# Editing a nanobody against a Pcc1-like subunit

The site on this KEOPS complex Pcc1-like subunit from Thermoplasmata poses a mixed chemical problem. Helices, loops and a strand edge place greasy side chains beside acidic and basic ones, so a binder must cover nonpolar surface without leaving buried polar groups unpaired.

Target: MQAIFNLKFKSKEQAEIILKALSPEINKYIPKTKIEITQKEEDIILSITSSQISSLRAACNSYLRWIYTAISVSEIQQ

Starting nanobody: QVQLQESGGGLEQPGGSLRLSCATSGVVSGTLPAGWYRQAPGKQRELVATFNALGEIDYADFVEGRFTISRDNAKNTVYLQMNGLRPEDTAVYYCHAFLAPGNTRTFRHYWGQGTQVTVSS

Co-folded model of the target and the binder:
Amino acid sequence: MQAIFNLKFKSKEQAEIILKALSPEINKYIPKTKIEITQKEEDIILSITSSQISSLRAACNSYLRWIYTAISVSEIQQ
Amino acid sequence: QVQLQESGGGLEQPGGSLRLSCATSGVVSGTLPAGWYRQAPGKQRELVATFNALGEIDYADFVEGRFTISRDNAKNTVYLQMNGLRPEDTAVYYCHAFLAPGNTRTFRHYWGQGTQVTVSS
Repeated sequence: MQAIFNLKFKSKEQAEIILKALSPEINKYIPKTKIEITQKEEDIILSITSSQISSLRAACNSYLRWIYTAISVSEIQQ
Repeated sequence: QVQLQESGGGLEQPGGSLRLSCATSGVVSGTLPAGWYRQAPGKQRELVATFNALGEIDYADFVEGRFTISRDNAKNTVYLQMNGLRPEDTAVYYCHAFLAPGNTRTFRHYWGQGTQVTVSS
């Protein structure tokens, strides 16, 4: 089971800030779940694959919540 | 291709010491966010110690100052010095990294095969 999110940011610099803000989530273990994050200029592709639907849902919610928070913080500071 | 290889596990007595090593092979860029996790039978894998993406060290509360994470960037190797071992430290210990191979911008989680640490009186 897989979920893919294509996220477009205002700039390459904003995308880099968001990727670094995922550091707390990077250290979190989610069982039977594969996370791939690719940055291409101002785009971030978040790919989440899991053999368990509950783990997939948990991973999606966790990463997207952090991304939303990081976007909000980055827009206030600009 | 990135691979992680743990070593240094074994059988110890309470109060004893072990030093775990994790060698990273393959082409990687920058400072590695890497760490150690453990999994006891019937339990979830849990964080022991890590270097985060900013190079800061974080230890789980149960470590209580007994373990020290370190690294040798010239050898692409991460260490866990384990002192004051207790029976509850018995687990398979996994090396972990979240990194982009070579000059790619695709970050993935990499895990070693694990090394067994057994602490018994």

All structures and binding outcomes described here come from computational prediction, not measurement. Numbering is sequential along each chain rather than by an antibody scheme.

Initially, the binder's CDR3 runs along the target strand, with Arg105 and Phe107 making backbone hydrogen bonds to target Gln39 and Ile37. Framework Arg45 and Trp111 rest on target Tyr29. Each variant is built on and compared with the current lead, beginning with this design. Edited residues are always the binder's.

## Phe98→Ile and Thr106→Ser

With Phe98→Ile and Thr106→Ser in CDR3, predicted affinity is lower. In the current lead, Phe98 packs against target Ile37 and Thr106 hydrogen-bonds to target Thr38. Both replacements are smaller and may fit less snugly, but the variant cannot be placed reliably.

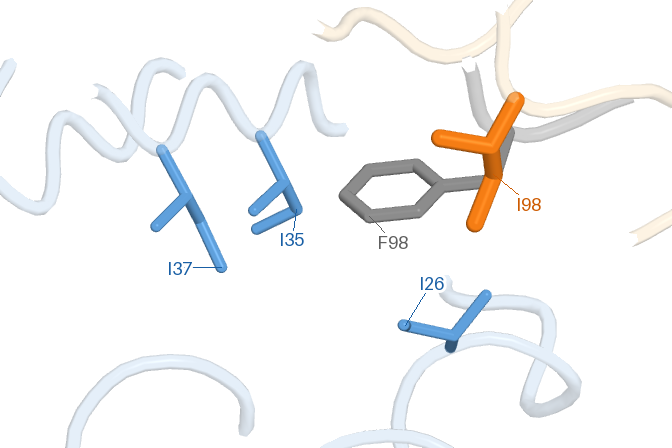
Phe98→Ile overlaid on the earlier pose near Ile26, Ile35 and Ile37, with the old side chain gray, the new one orange and target residues blue. In every panel, a dashed line is a polar contact in that particular model; the text follows the consensus of the predictions, so the two can differ.

## Thr106→Phe

Thr106→Phe alone is predicted to be damaging. The new pose is uncertain, but phenylalanine lacks the hydroxyl that can bond to target Thr38, and its bulk may suit this polar strand face poorly.

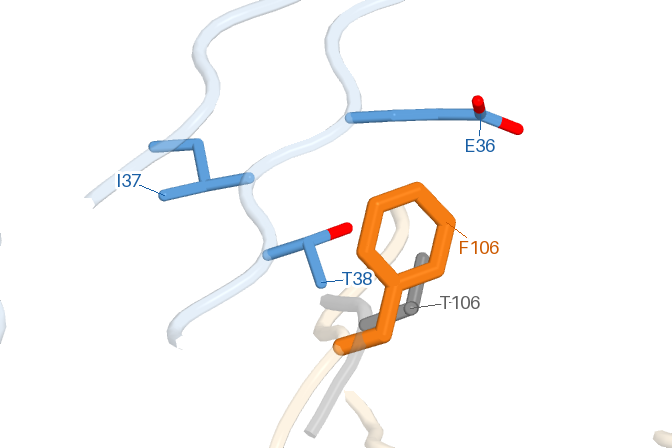
Thr106→Phe overlaid on the earlier pose beside target Glu36, Ile37 and Thr38.

## Ala100→Ser

Ala100→Ser in CDR3 is predicted to be tolerated, with about the same affinity. Ala100 has no consistent target contact to lose, although the variant's own pose is uncertain. The edit is not kept.

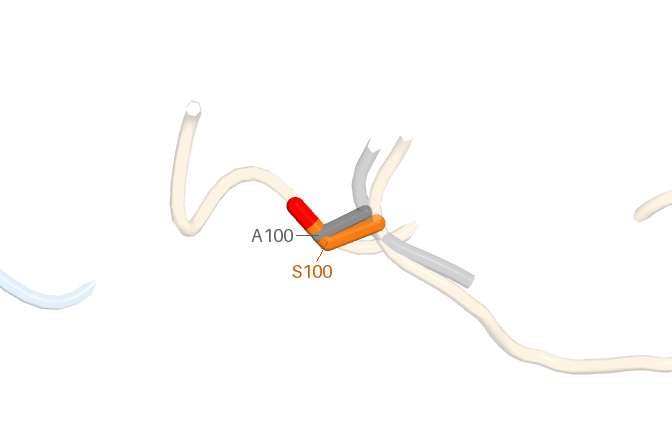
Ala100→Ser, with no target residue near enough to draw.

## Asp58→Tyr

Computed binding goes up with Asp58→Tyr in CDR2. The aspartate has no stable partner, whereas the tyrosine lies against target Pro24, plausibly because an aromatic face suits the proline ring. Binder Leu54 also gains contact with target Lys20, and binder Arg105 no longer sits near the like-charged target Lys12. This variant becomes the current lead.

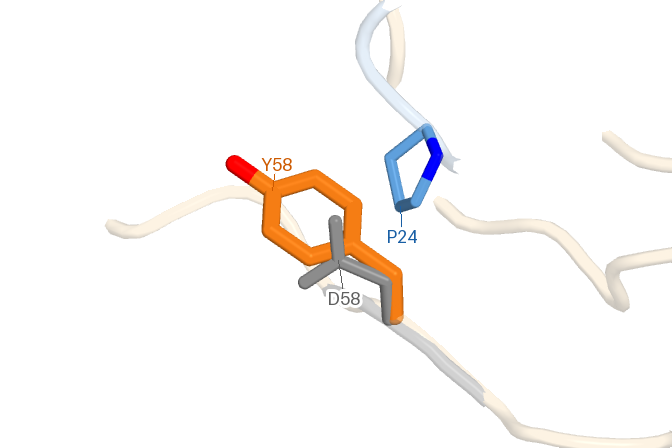
Asp58→Tyr beside target Pro24, with the old binder overlaid on the new pose.

## Thr50→Trp, Thr106→Ile and His109→Arg

Combining Thr50→Trp in CDR2 with Thr106→Ile and His109→Arg in CDR3 makes predicted affinity much lower. Beforehand, Thr50 grazes target Asn27, Thr106 bonds to target Thr38, and His109 contacts target Ile35 and bonds to target Tyr63. Crowding or lost hydrogen bonds could be responsible, but no dependable pose emerges.

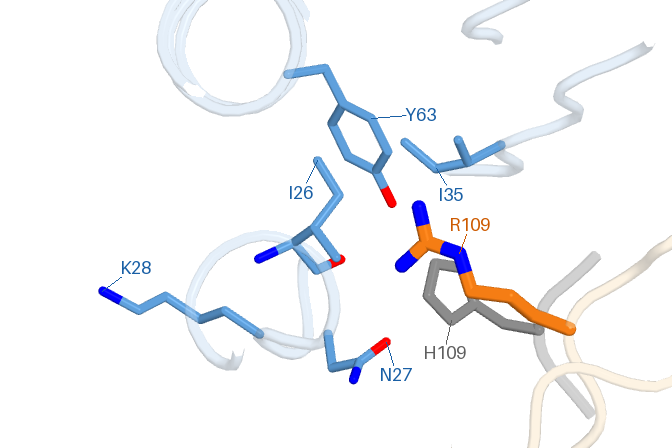
His109→Arg overlaid on the earlier pose among target Ile26, Asn27, Lys28, Ile35 and Tyr63.

## Arg105→Ser, Phe107→Lys and His109→Ile

The CDR3 edits Arg105→Ser, Phe107→Lys and His109→Ile are together predicted to be severely damaging. Serine cannot reproduce Arg105's salt bridge to target Glu16, lysine brings charge where Phe107 covers target Leu19, and isoleucine cannot bond to target Tyr63. Any of these could contribute, and the resulting pose is unresolved.

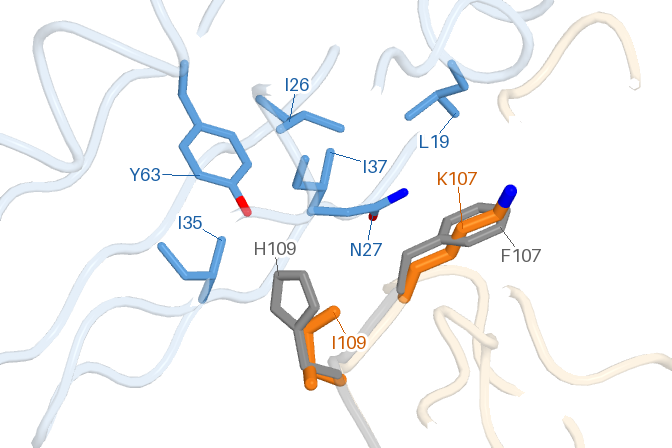
His109→Ile and Phe107→Lys overlaid on the earlier pose near target Leu19, Ile35, Ile37 and Tyr63.

## Pro33→Val and His109→Asn

With Pro33→Val in CDR1 and His109→Asn, computed binding goes up sharply. Pro33 has no lasting contact, but valine packs against target Ser23 and Ile26. Asn109 only brushes target Ile35 and lacks histidine's bond to Tyr63, while binder Phe98 now reaches target Ile35 and binder Leu32 reaches target Leu19. Fuller nonpolar packing probably helps, though neither edit can be credited alone. Both are carried forward.

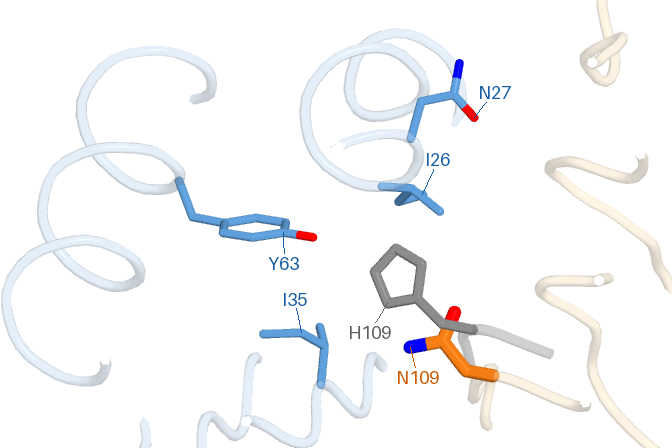
His109→Asn among target Ile26, Asn27, Ile35 and Tyr63.

## Val33→Thr, Thr50→Arg and Arg105→Lys

Predicted affinity is far lower for Val33→Thr, Thr50→Arg and Arg105→Lys together. Thr33 trades packing on target Ser23 and Ile26 for contact and a hydrogen bond with Asn27, which Arg50 touches as Thr50 does. Lys105 keeps the backbone bond to target Gln39 but loses the other contacts there. The new polar bond apparently fails to offset the losses.

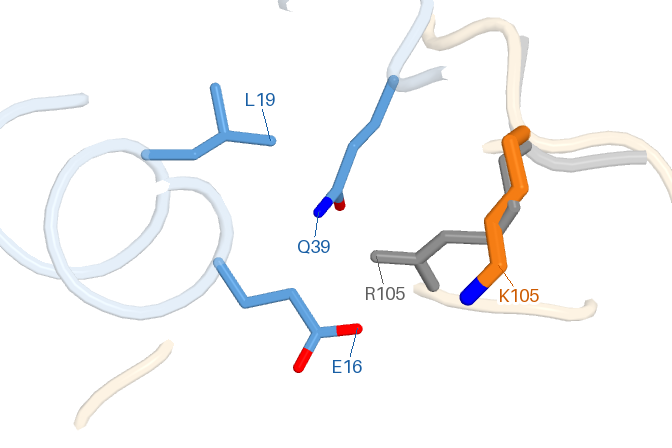
Arg105→Lys near target Glu16, Leu19 and Gln39.

## Leu32→Phe and Phe98→Trp

Computed binding goes down steeply with Leu32→Phe in CDR1 and Phe98→Trp. Phe32 keeps target Leu19 but exchanges Ile26 for Lys20, while Trp98 touches the same target residues as Phe98: Ile26, Ile35 and Ile37. Binder Ala53 gains a hydrogen bond to target Ser23, and binder Arg105 loses packing on target Gln39. The larger rings may overfill the space.

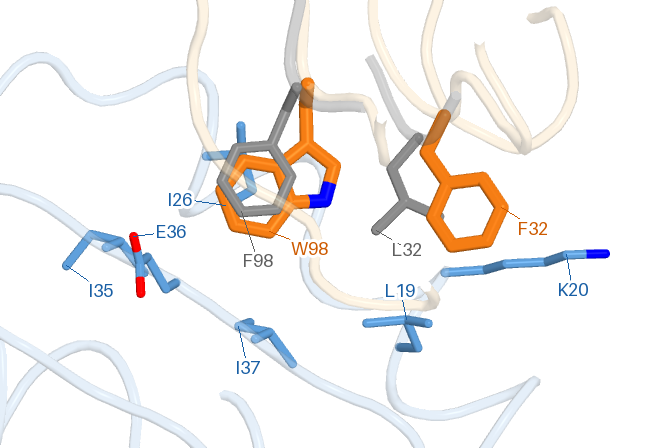
Phe98→Trp and Leu32→Phe near target Leu19, Lys20, Ile26, Ile35 and Ile37.

## Asn52→Tyr and Arg108→His

Asn52→Tyr in CDR2, paired with Arg108→His in CDR3, is predicted to be damaging. Tyr52 adds contact with target Pro24 but gives up the hydrogen bond to Ser23. His108 hydrogen-bonds to target Glu36 where arginine forms a salt bridge, and binder Arg45 leaves target Tyr29. These losses seem to outweigh several contacts gained elsewhere.

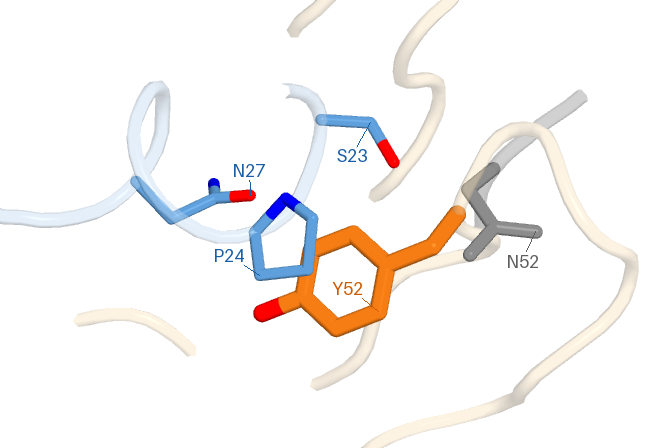
Asn52→Tyr beside target Ser23, Pro24 and Asn27.

## Phe98→Glu and Phe107→Met

For Phe98→Glu with Phe107→Met, predicted affinity is much lower. The phenylalanines respectively cover three target isoleucines and target Leu19. A carboxylate among isoleucines would be costly to bury, and methionine lacks a flat ring, but without a trustworthy pose both explanations remain tentative.

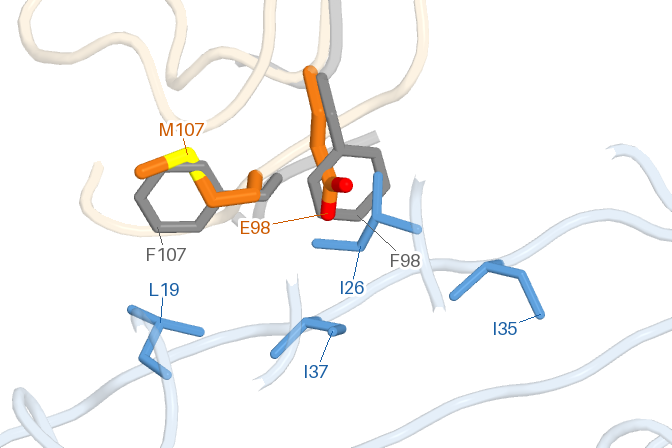
Phe98→Glu and Phe107→Met overlaid on the earlier pose near target Leu19, Ile26, Ile35 and Ile37.

## Phe107→Glu

On its own, Phe107→Glu is predicted to be highly damaging. Phe107 covers target Leu19 while its backbone pairs with target Ile37. No reliable pose results, but a charge probably suits this greasy spot poorly.

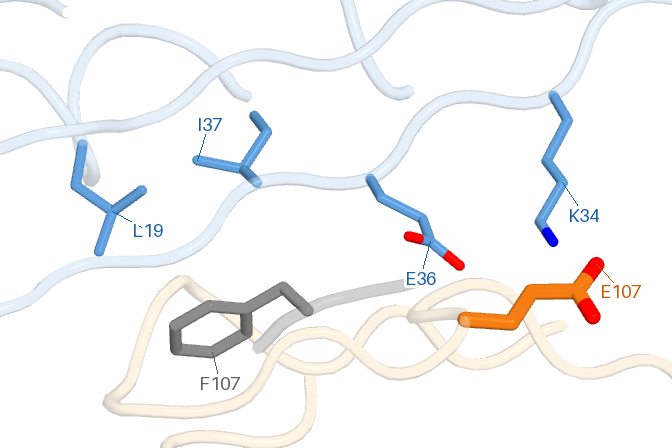
Phe107→Glu overlaid on the earlier pose near target Leu19, Lys34, Glu36 and Ile37.

## Thr31→Val, Glu56→Arg and Phe107→Tyr

Thr31→Val in CDR1, Glu56→Arg in CDR2 and Phe107→Tyr are jointly predicted to be advantageous. Position 31 has no persistent contact before or after. Unlike the unengaged glutamate, Arg56 packs on target Pro24 and forms a salt bridge with target Glu25. Tyr107 keeps the backbone bond to target Ile37 but loses Leu19, and binder Val33 and Phe98 reach target Trp66. The charge reversal is a plausible contributor, though it is not isolated. All three edits enter the current lead.

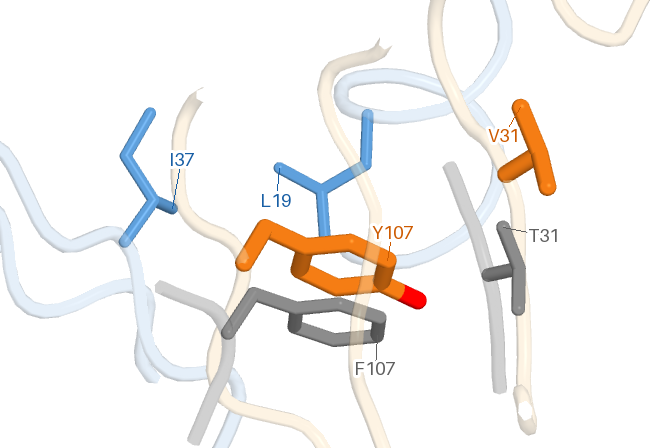
Phe107→Tyr and Thr31→Val, shown with target Leu19 and Ile37.

## Leu32→Phe

Tested alone, Leu32→Phe makes computed binding go down sharply. The ring keeps target Leu19 and adds Lys20, but binder Val33, Leu47 and Asn52 lose contacts with target Trp66, Glu25 and the Leu22 backbone, respectively. Extra bulk seems to displace its neighbors, consistent with the earlier variant carrying this edit.

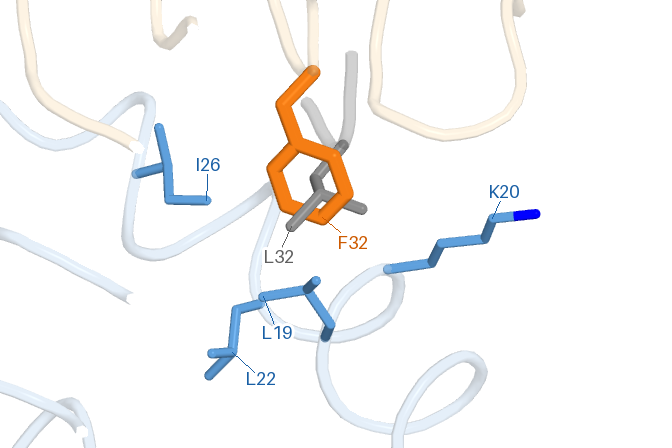
Leu32→Phe among target Leu19, Lys20, Leu22 and Ile26.

## Asn52→Asp, Leu54→Gly and Tyr58→Asn

Predicted affinity is lower with Asn52→Asp, Leu54→Gly and Tyr58→Asn in CDR2. Asn52 bonds to the backbone of target Lys20 and Leu22, whereas aspartate, lacking an amide donor, only skims Ser23. Gly54 loses leucine's packing on target Lys20 and Ala21, and Asn58 loses tyrosine's on target Glu25. The loop's hold appears to loosen at several points.

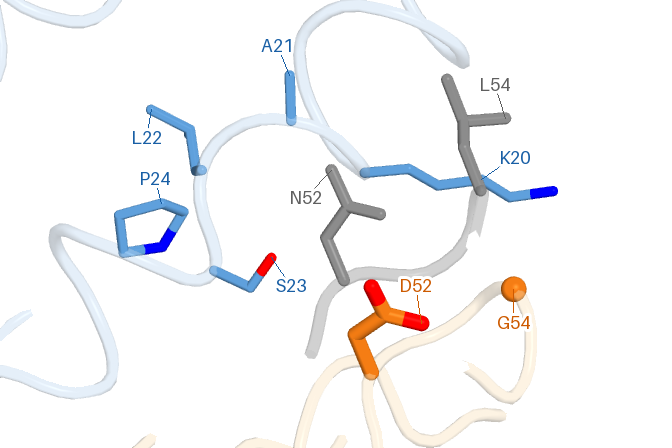
Asn52→Asp and Leu54→Gly along target Lys20 through Pro24.

## Gly30→Glu, Val33→Ala and Tyr58→Asn

Gly30→Glu and Val33→Ala in CDR1, combined with Tyr58→Asn, are predicted to be strongly damaging. Previously unengaged, position 30 gains a salt bridge to target Lys20, and Asn58 still touches target Glu25. However, Ala33 loses target Trp66 and merely grazes Asn27. Binder Phe98 also leaves Trp66, and binder Asn52 and Arg56 leave target Pro24. The lost packing probably outweighs the added charge pair.

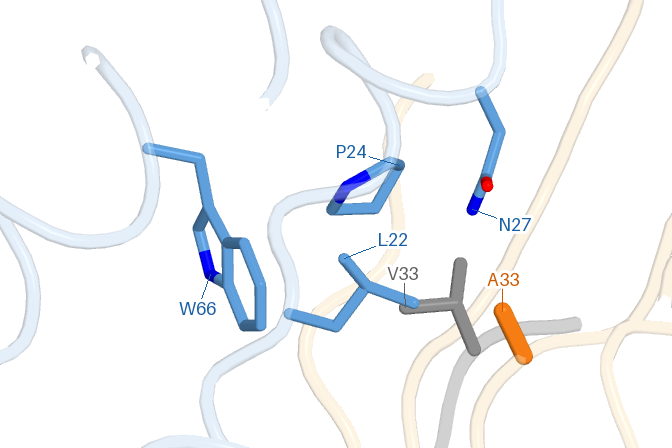
Val33→Ala near target Leu22, Pro24, Asn27 and Trp66.

## The resulting design

The best design carries Thr31→Val, Pro33→Val, Glu56→Arg, Asp58→Tyr, Phe107→Tyr and His109→Asn. Its predicted affinity is far higher than the starting nanobody's, and its interface is modelled with confidence.

Final sequence: QVQLQESGGGLEQPGGSLRLSCATSGVVSGVLVAGWYRQAPGKQRELVATFNALGRIYYADFVEGRFTISRDNAKNTVYLQMNGLRPEDTAVYYCHAFLAPGNTRTYRNYWGQGTQVTVSS

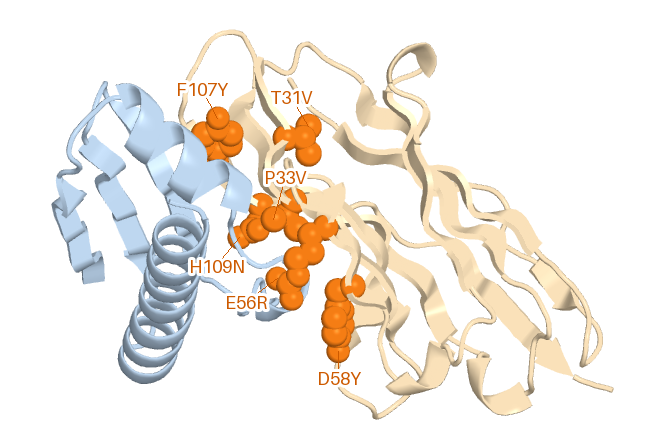
The final complex, with the target pale blue, the binder pale orange and side chains that differ from the start as orange spheres.

## What this target wants from a binder

The predictions favor closely sized nonpolar side chains: binder Leu32 on target Leu19, Val33 on target Trp66, and Phe98 on target Ile37 and Trp66.

Along the strand, they favor backbone pairing through binder positions 105 and 107, with an uncharged aromatic at 107. Binder Thr106 supplies a hydrogen bond to target Thr38, Arg105 and Arg108 pair with target Glu16 and Glu36, and the compact Asn109 bonds to target Tyr63 in the final model.

In CDR2, they favor an amide at 52 for the target backbone, leucine at 54 against target Lys20 and Ala21, and arginine at 56 and tyrosine at 58 around target Pro24 and Glu25. Framework Arg45 and Trp111 cover target Tyr29.

The clearest edits to avoid, each predicted to be damaging alone, are phenylalanine at 32 or 106 and glutamate at 107. Evidence against a smaller or polar residue at 33, replacing Phe98, or trimming CDR2 side chains comes only from combined edits and is less certain.